# Stepwise edits to a nanobody against a ubiquinol-cytochrome c chaperone domain protein

The starting design was a 113-residue nanobody (VHH) with no well-defined position on its target, a ubiquinol-cytochrome c chaperone domain-containing protein from unclassified Alphaproteobacteria. All structures and binding effects here were computed rather than measured, and may be mistaken.

Target sequence (possibly one domain of the protein): MFAFLSKQGRQRTKAARGLYATVMGASRNPAFFSVYNVPDTVEGRFEVLAMHGGVLVNRLSSPEMGSEGIKLAQAFFDVMFRDLDWSLREMGIGDLGVPRRVKKMMSAFKGRAVAYDEALKSGAGDVKHALIRNMYGMAQEISSSKLDMMVSYMQECAKKLADIELADFQQGKVILPELKLPEELDKNTKEECEENGSKEAA

Starting binder sequence: EVQLVESGGGVVQPGGSLRLSCVASRIDVSDFAIAWYRQTPGNQRDWLATITMFGRIYYADSVKGRFTVSRDNAKNTVYLQMNSLRPEDTALYYCRDIFSQYWGQGTLVTVSS

In silico complex, binder last:
């Protein structure tokens, strides 16, 4: 499809870039890696991005969004993987391997979106299992309480996105919930700082 | 450019079944949202079903429960399985990438009394 042949296609791509910027911003929160033990590797960073992107495309592809939602989900997918292709090349990854790696990541993203959608419809237990499988692997350890917080975060992402109308998505504007810190870390931060009982410095 | 070719149409009695094929070339069918439509002479094309690039499938109320979409990535093909066919299902059937402005030749389904 030639975007320059369609005014609607150019507007859709612009919206998709805005949505992608928000998804990428949320995915770059260092707490996913430092607090919630997602491996801080190219693969682990992709899994966090795929989780956020998956929840978004699942909402856009829902029946109430109609065909325009599906088109926007496709545009988001295209923006995301164009950016990932560019990012791999910027990291100095051998150029001959980039197209194959991107195609593998595209397939993985589609699988993640389906898995997270099914899990979110089933409940917290299934969300937990999907997170273990996709982000942590069978050998990776995360405490039960931190994993429950990740489950709650995913559920909150889905709920917040469910309240957003197509028109807002078409403007490229979306807000995702804040990733919460464990109470023990928040409590220690208050004691050391005295003033702000609050959040990691960004 | 996406090329999608419909096939599998034919003549069938009411209550019968047919499976239509939508074969893609030059693209990986799993990377696109593909939709099925049908048209009778002198009328607008009616949307029937869509399979997204994520594998999620949506149906028009008029065919829900009777028609099933599936995708075989190895054959680069999307299928429309039509069961419990009725005379009003007689139409020219098309598949299309949801962004395309072009229609193929379609495949004719006739449900004869």
């Amino acid at each position: 499809m030639f975007a320059f042949l369609s005014k609607q296609g150019r507007q859709r791509t612009k919206a998709a870039r805005g949505l992608y910027a928000t998804v990428m911003g949320a995915s770059r929160n260092p707490a996913f890696f430092s607090v919630y033990n997602v491996p801080d590797t190219v693969e682990g960073r992709f899994e966090v991005l795929a989780m956020h992107g998956g929840v978004l495309v699942n909402r856009l592809s829902s029946p109430e969004m109609g065909s325009e939602g599906i088109k926007l989900a496709q545009a988001f997918f295209d923006v995301m993987f164009r950016d990932l292709d560019w990012s791999l090349r910027e990291m100095g990854i051998g150029d001959l391997g980039v197209p194959r790696r991107v195609k593998k990541m595209m397939s993985a993203f589609k699988g993640r979106a389906v898995a997270y959608d099914e899990a979110l419809k089933s409940g917290a237990g299934d969300v937990k299992h999907a997170l273990i499988r996709n982000m942590y692997g069978m050998a990776q350890e995360i405490s039960s309480s931190k994993l429950d917080m990740m489950v709650s975060y995913m559920q909150e992402c889905a709920k917040k996105l469910a309240d957003i109308e197509l028109a807002d998505f078409q403007q490229g504007k979306v807000i995702l919930p804040e990733l919460k810190l464990p109470e023990e870390l928040d409590k220690n931060t208050k004691e050391e700082c005295e003033e702000n009982g609050s959040k990691e410095a960004a | 450019e996406v090329q999608l070719v419909e096939s599998g149409g034919g003549v069938v009695q009411p209550g019968g079944s047919l499976r239509l094929s939508c074969v893609a070339s030059r693209i990986d069918v799993s990377d696109f949202a593909i939709a099925w439509y049908r048209q009778t002479p002198g009328n607008q094309r009616d949307w029937l079903a869509t399979i997204t690039m994520f594998g999620r499938i949506y149906y028009a109320d008029s065919v829900k429960g009777r028609f099933t979409v599936s995708r075989d990535n190895a054959k680069n093909t999307v299928y429309l399985q039509m069961n419990s066919l009725r005379p009003e299902d007689t139409a020219l059937y098309y598949c299309r990438d949801i962004f395309s402005q072009y229609w193929g030749q379609g495949t004719l389904v006739t449900v004869s009394s």

Residues were numbered sequentially along each chain, without an antibody numbering scheme. Each step edited the working design, meaning the best binder predicted up to that point.

## Step 1: Asp31Glu/Thr50Asn/Arg56Phe

The Asp31Glu/Thr50Asn/Arg56Phe variant was expected to bind more weakly than the working design. The edits lengthened an acid in CDR1 and, in CDR2, introduced an amide and traded a positive charge for a ring. Neither design docked reliably, so contacts offered no explanation. The edits were dropped.

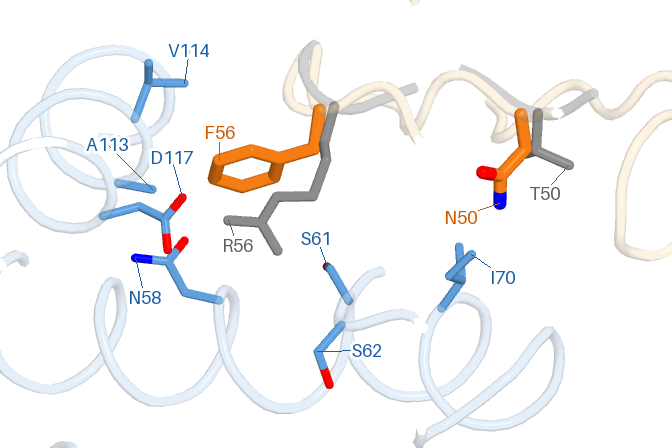
Binder edits Arg56Phe and Thr50Asn are shown with target Ser61, Ile70 and Asp117, with old side chains in gray, new ones in orange and target residues in blue. Throughout, dashed lines are the polar contacts of just the one model drawn; the text goes by what most predictions agree on, which may be fewer bonds.

## Step 2: Asp31His/Thr50Trp/Thr52Trp

Asp31His/Thr50Trp/Thr52Trp amounted to a predicted downgrade. Histidine replaced the CDR1 acid, and bulky indoles replaced two small CDR2 side chains. The placement remained uncertain, leaving the loss unexplained, and the starting design was retained.

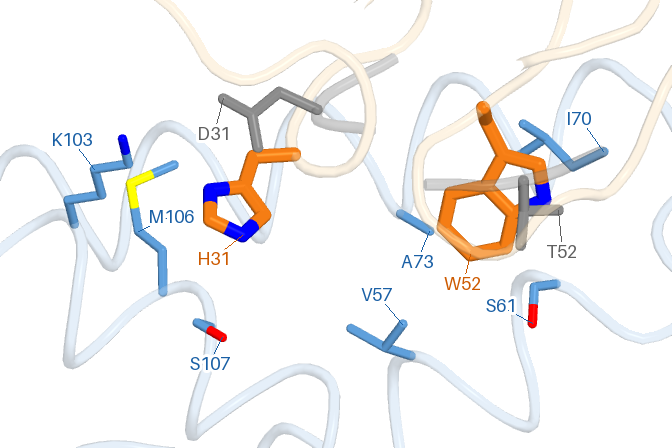
Asp31His and Thr52Trp are shown with target Val57, Ile70, Lys103 and Met106.

## Step 3: Ala33Leu

Between the Ala33Leu variant and the working design, the better predicted binder was the working design. The edit enlarged a nonpolar CDR1 side chain, but in this background it produced no dependable pose from which to read a cause. It was not kept.

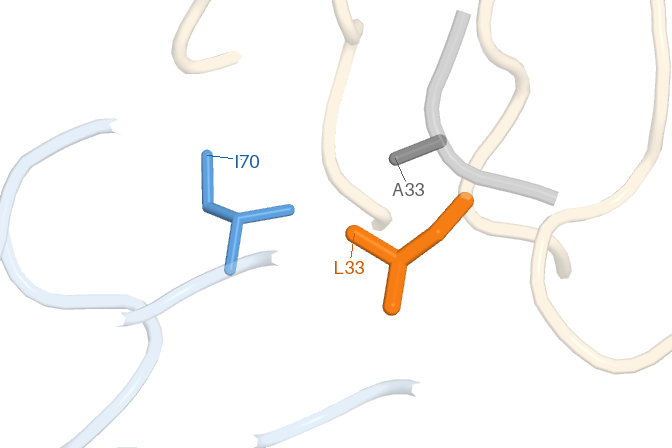
Ala33Leu is shown with target Ile70.

## Step 4: Met53Leu

For Met53Leu, the predicted effect on binding was negligible. The CDR2 methionine had no assignable partners, whereas the branched, less flexible leucine rested against target Gln74 and Phe77. These contacts brought no clear gain, and the working design stayed unchanged.

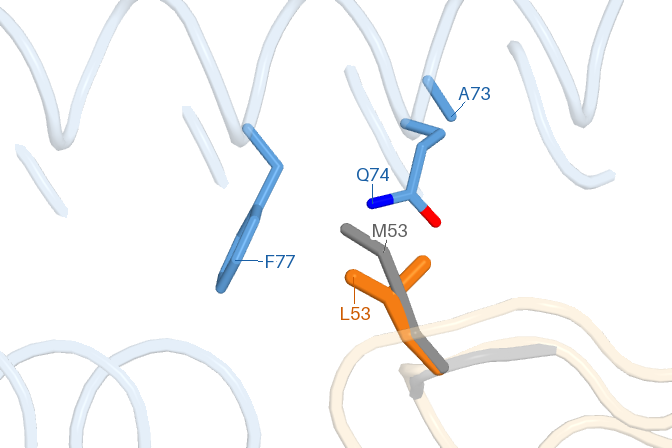
Met53Leu is shown with target Ala73, Gln74 and Phe77.

## Step 5: Ala33Asp/Tyr58Phe

Computationally, the binder carrying Ala33Asp/Tyr58Phe bound less favorably than the working design. It gained a negative charge in CDR1 and lost a hydroxyl in CDR2. With no trustworthy pose before or after, neither edit could be blamed, and both were discarded.

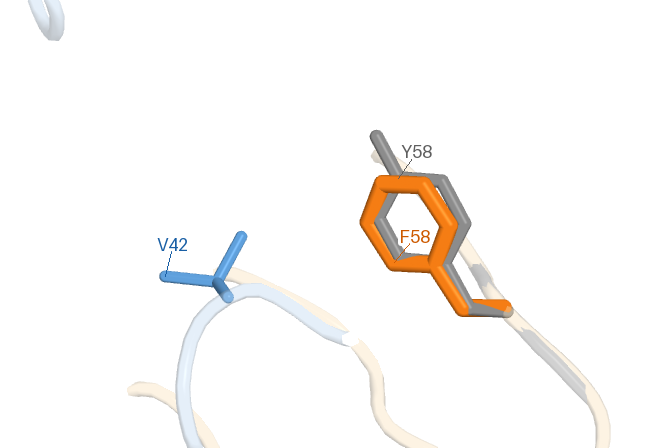
Tyr58Phe is shown with target Val42, with the old binder superimposed on the new pose.

## Step 6: Ser30Gly/Asp31Phe/Met53Leu

Ser30Gly/Asp31Phe/Met53Leu was likely an improvement in predicted binding. The previously unsettled binder now took a defined position. In CDR1, the Gly30 backbone hydrogen-bonded to target Lys110, and the Phe31 backbone to target Gln74. The Phe31 ring lay against target Phe77, Lys103, Met106, Ser107 and Lys110, while binder Leu53 also met target Phe77 and Lys110.

Aromatic, methionine and lysine side chains all offer nonpolar surface, which plausibly suited a ring better than an aspartate. Met53Leu alone had been neutral, so the gain presumably required at least one CDR1 edit, although neither was tested separately. All three were carried forward.

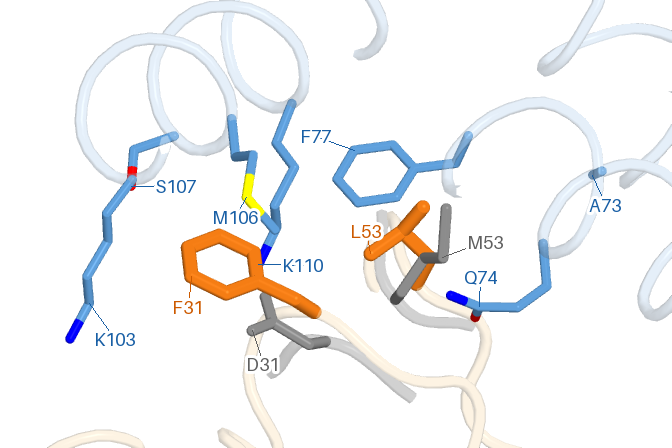
Asp31Phe and Met53Leu are shown with target Gln74, Phe77, Met106 and Lys110.

## Step 7: Ala33Tyr/Thr50Ala

The Ala33Tyr/Thr50Ala variant was expected to bind far more weakly than the working design. Binder Ala33 had made a backbone hydrogen bond to target Gln74, and binder Thr50 had grazed target Ile70. After the edits, the pose was no longer reliable. A rigid ring may have fitted poorly so close to the target helix, but the paired edits could not be separated. Both were rejected.

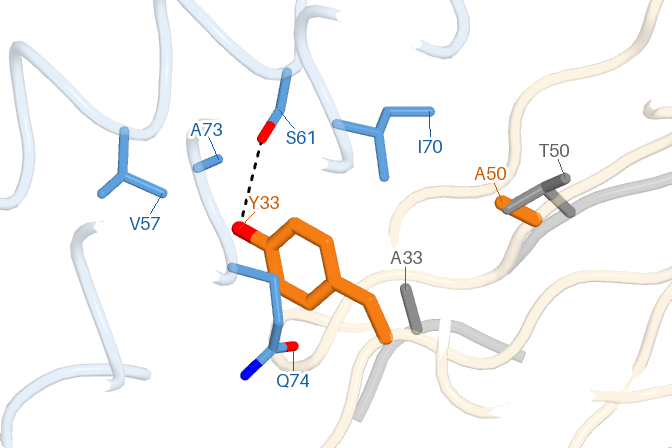
Ala33Tyr and Thr50Ala are shown with target Ile70, Ala73 and Gln74.

## Step 8: Asp28Thr/Gly30Asp/Tyr58Ile

Asp28Thr/Gly30Asp/Tyr58Ile represented a large downgrade in modelled binding. Each replaced residue had touched the target. Binder Asp28 had formed a salt bridge with target Lys103, and the Gly30 backbone had bonded to target Lys110. Binder Tyr58 had hydrogen-bonded to the backbone of target Ser61 and leaned on target Pro63 and Ile70.

The variant had no settled position. Losing the charge at 28, glycine's flexibility at 30 or the phenol at 58 could each have contributed. None of the edits was kept.

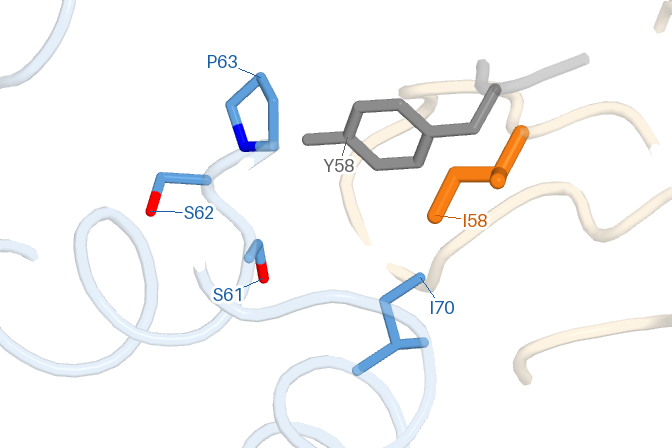
Tyr58Ile is shown with target Ser61, Pro63 and Ile70.

## Step 9: Phe32Lys

Of the Phe32Lys variant and the working design, the variant was the better predicted binder. Binder Phe32, in CDR1, had only brushed target Gln74, whereas the lysine formed a salt bridge with target Asp78. The gain probably came from exchanging a little-used ring for a long, positive side chain that could reach an acid. Lys32 entered the working design.

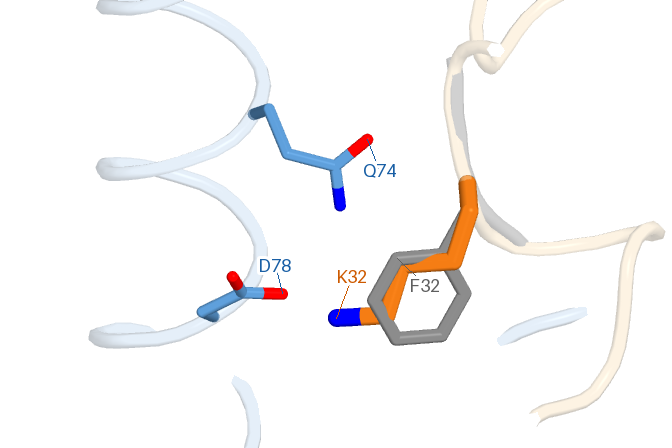
Phe32Lys is shown with target Gln74 and Asp78.

## Step 10: Leu53Tyr

For Leu53Tyr, the prediction was much weaker binding. Binder Leu53 had sat against target Phe77, and with tyrosine the complex lost its defined arrangement. Although aromatic rings often pair well, this one may have been too long and rigid for the space. Leucine was retained.

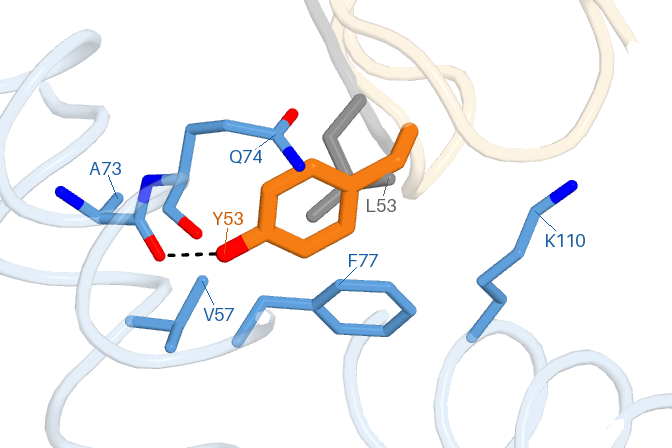
Leu53Tyr is shown with target Val57, Gln74, Phe77 and Lys110.

## Step 11: Asp28Gln

Computationally, the binder carrying Asp28Gln bound comparably to the working design. The aspartate's salt bridge with target Lys103 gave way to a hydrogen bond and packing against the same lysine. Elsewhere, binder Arg56 lost a salt bridge with target Asp117. A neutral polar partner apparently served target Lys103 about as well as an acid, but without a gain Asp28 stayed.

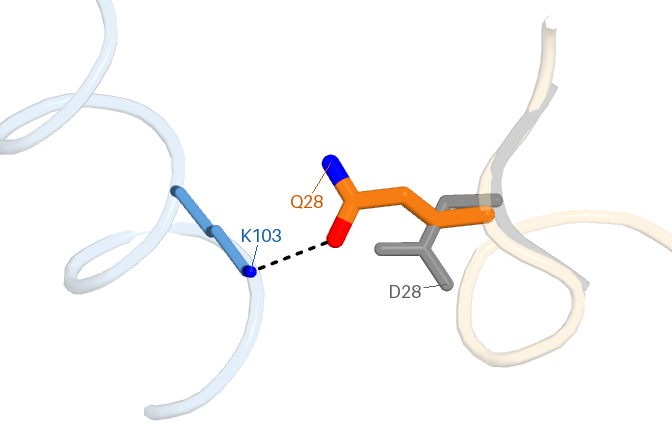
Asp28Gln is shown with target Lys103.

## Step 12: Ala33His

Ala33His was likely a major setback for predicted binding. The backbone hydrogen bond from binder Ala33 to target Gln74 could no longer be assigned, because the variant did not dock consistently. This single edit echoed the tyrosine-containing variant of step 7 and suggested that a polar ring fitted badly here. It was discarded.

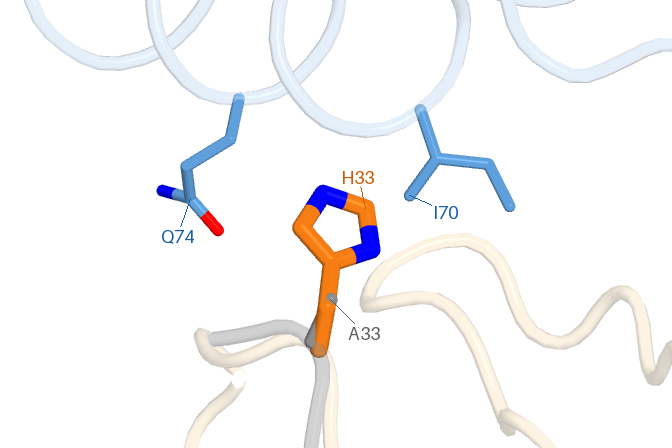
Ala33His is shown with target Ile70 and Gln74.

## Step 13: Leu53Asn

The Leu53Asn variant was expected to bind far less tightly than the working design. Leucine's contact with target Phe77 gave way to an uncertain pose. Asparagine resembles leucine in shape but carries a polar amide, so the position seemed to need nonpolar character as well as suitable size. The edit was not adopted.

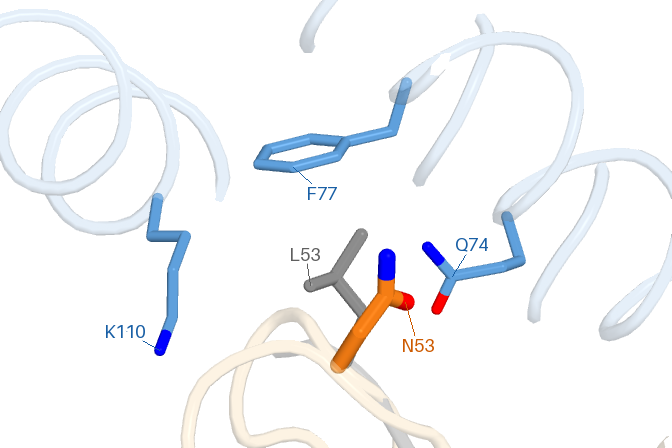
Leu53Asn is shown with target Gln74, Phe77 and Lys110.

## Step 14: Ala33Leu/Phe54Leu

Ala33Leu/Phe54Leu amounted to a large predicted upgrade. Where binder Ala33 had offered a backbone hydrogen bond to target Gln74, leucine packed along target Ile70, Lys71 and Gln74. In CDR2, Leu54 kept the phenylalanine's contacts with target Val57, Lys110 and Ala113 but not with target Phe109. Binder Leu53 regained contact with target Lys110, seen earlier in step 6.

The binder also lost the salt bridges from Lys32 to target Asp78 and from Arg56 to target Asp117, along with Tyr58's contact with target Pro63. Better nonpolar packing may have outweighed these losses, though neither edit could be credited alone. Ala33Leu had been unfavorable in step 3, so any benefit from it apparently depended on the surrounding edits. Both leucines were carried forward.

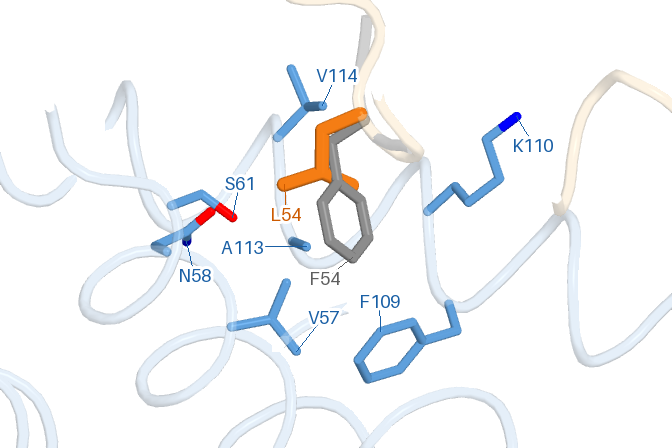
Phe54Leu is shown with target Val57, Phe109, Lys110 and Ala113.

## Step 15: Ser100Gly/Gln101Asn

Between the Ser100Gly/Gln101Asn variant and the working design, the prediction favored the working design. Both original CDR3 residues had lightly touched target Phe2, and their shorter replacements made no persistent contact. Such marginal contacts hardly explained the loss, and a looser loop beside binder Phe99 was another possibility. The edits were dropped.

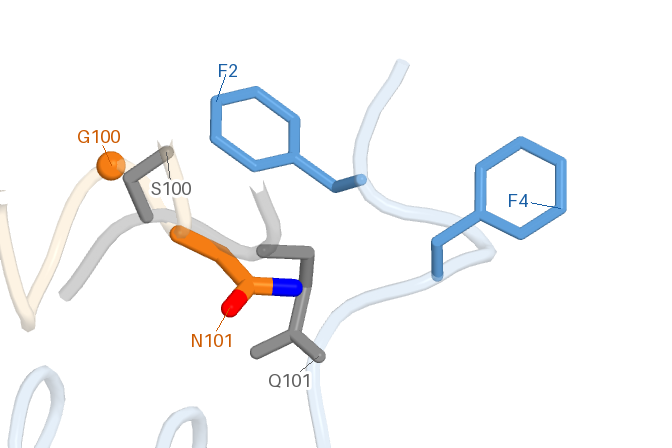
Gln101Asn and Ser100Gly are shown with target Phe2 and Phe4.

## Step 16: Thr52Val/Leu53Ala

For Thr52Val/Leu53Ala, the computed result was far weaker binding. Binder Thr52 had rested on target Ile70, and Leu53 on target Phe77 and Lys110, but the variant lacked a reliable pose. Valine preserved threonine's shape without its hydroxyl, while alanine removed most of leucine's packing surface. The latter fitted the sensitivity already seen at 53, although this step did not isolate it. Neither edit was kept.

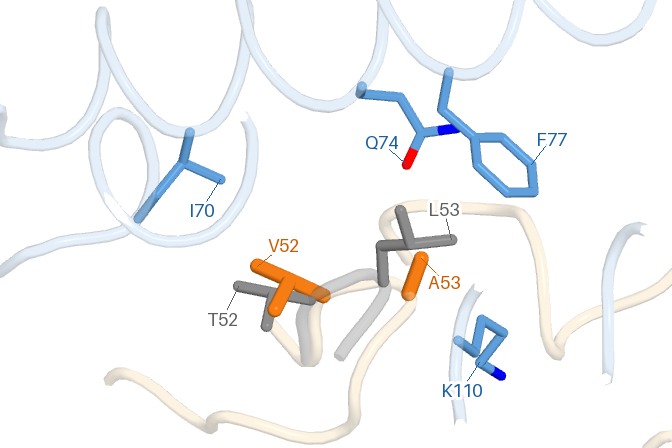
Leu53Ala and Thr52Val are shown with target Ile70, Phe77 and Lys110, with the variant superimposed on the earlier design's pose.

## Step 17: Leu53Arg/Leu54Phe

Computationally, the binder carrying Leu53Arg/Leu54Phe bound much less favorably than the working design. The two leucines had together covered target Val57, Phe77, Lys110 and Ala113, and replacing them left the placement undefined. Arginine would have brought a long, positive side chain toward target Phe77 and the like-charged Lys110. Phenylalanine at 54 had been compatible with docking earlier, making arginine the likelier but unproven cause. Both edits were rejected.

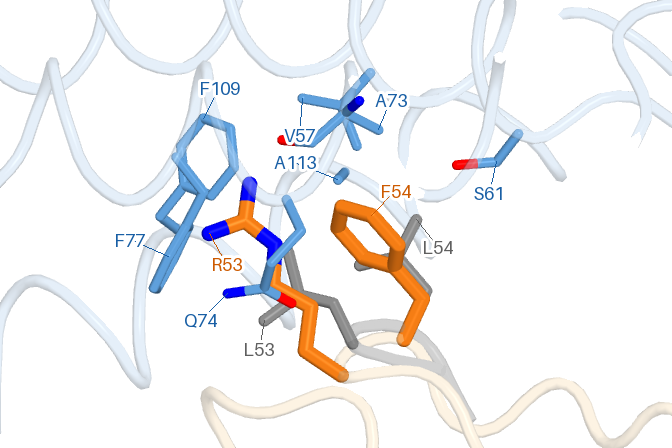
Leu54Phe and Leu53Arg are shown with target Val57, Phe77, Phe109 and Ala113, with the variant superimposed on the earlier design's pose.

## Step 18: Leu33Ile

Leu33Ile was likely a severe setback for modelled binding. Isoleucine still touched target Ile70 and Gln74 but no longer reached target Lys71. Binder Leu53 also lost contact with target Lys110, and binder Phe99 with target Ala75. Because the isomers differ in where they branch, bulk nearer the backbone may have shifted how the binder was seated. Leu33 was retained.

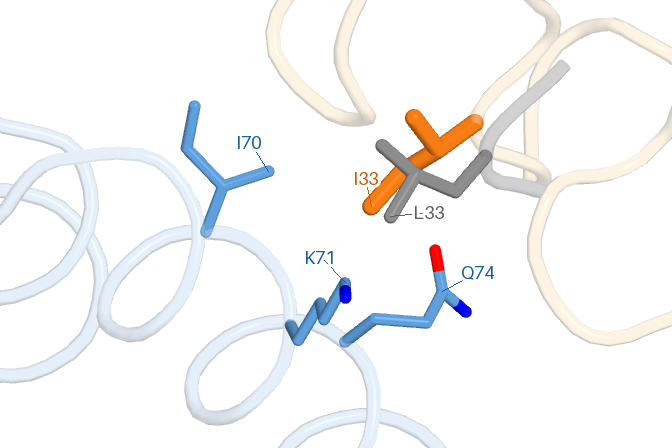
Leu33Ile is shown with target Ile70, Lys71 and Gln74.

## Final design

The best design overall came from step 14 and carried Ser30Gly/Asp31Phe/Phe32Lys/Ala33Leu/Met53Leu/Phe54Leu. It was predicted to bind far better than the starting design, through a confidently modelled interface on a mainly helical surface.

Final binder sequence: EVQLVESGGGVVQPGGSLRLSCVASRIDVGFKLIAWYRQTPGNQRDWLATITLLGRIYYADSVKGRFTVSRDNAKNTVYLQMNSLRPEDTALYYCRDIFSQYWGQGTLVTVSS

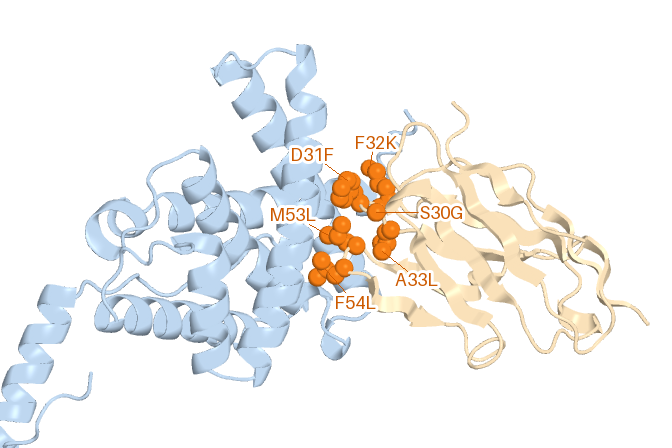
The whole final complex is shown with the target in pale blue, the binder in pale orange and side chains that differ from the start as orange spheres.

## What the predictions favored for this target

The predictions favored a nonpolar core built from CDR1 and CDR2. Binder Phe31 covered the target patch around Phe77, Met106 and Lys110, Leu53 adjoined it, and Leu54 extended the core to target Val57 and Ala113. Once the binder had a defined pose, the best arrangement also placed Leu33 along target Ile70, Lys71 and Gln74. Binder Thr52 and Tyr58 flanked target Ile70, while Phe99 in CDR3 lay against target Arg12, Lys71, Gln74 and Ala75.

Polar contacts supplemented this core. The backbones of binder Gly30 and Phe31 bonded to target Lys110 and Gln74, respectively, and binder position 28 accepted either aspartate or glutamine opposite target Lys103. Lysine was favored over phenylalanine at binder position 32, although its salt bridge did not persist. Binder Arg56 bonded to the backbone of target Ser61 but lay near target Lys121, and framework Arg71 of the binder lay near target Lys110. Relieving these like-charge pairs was not tested in the final design.

The predictions argued against polar rings or branching next to the backbone at binder position 33, and against shortening CDR3 residues 100 and 101 together. At binder position 53, they disfavored tyrosine and asparagine and, in combined edits, alanine and arginine. At both 33 and 53, they favored a medium-sized, nonpolar side chain with the shape of leucine.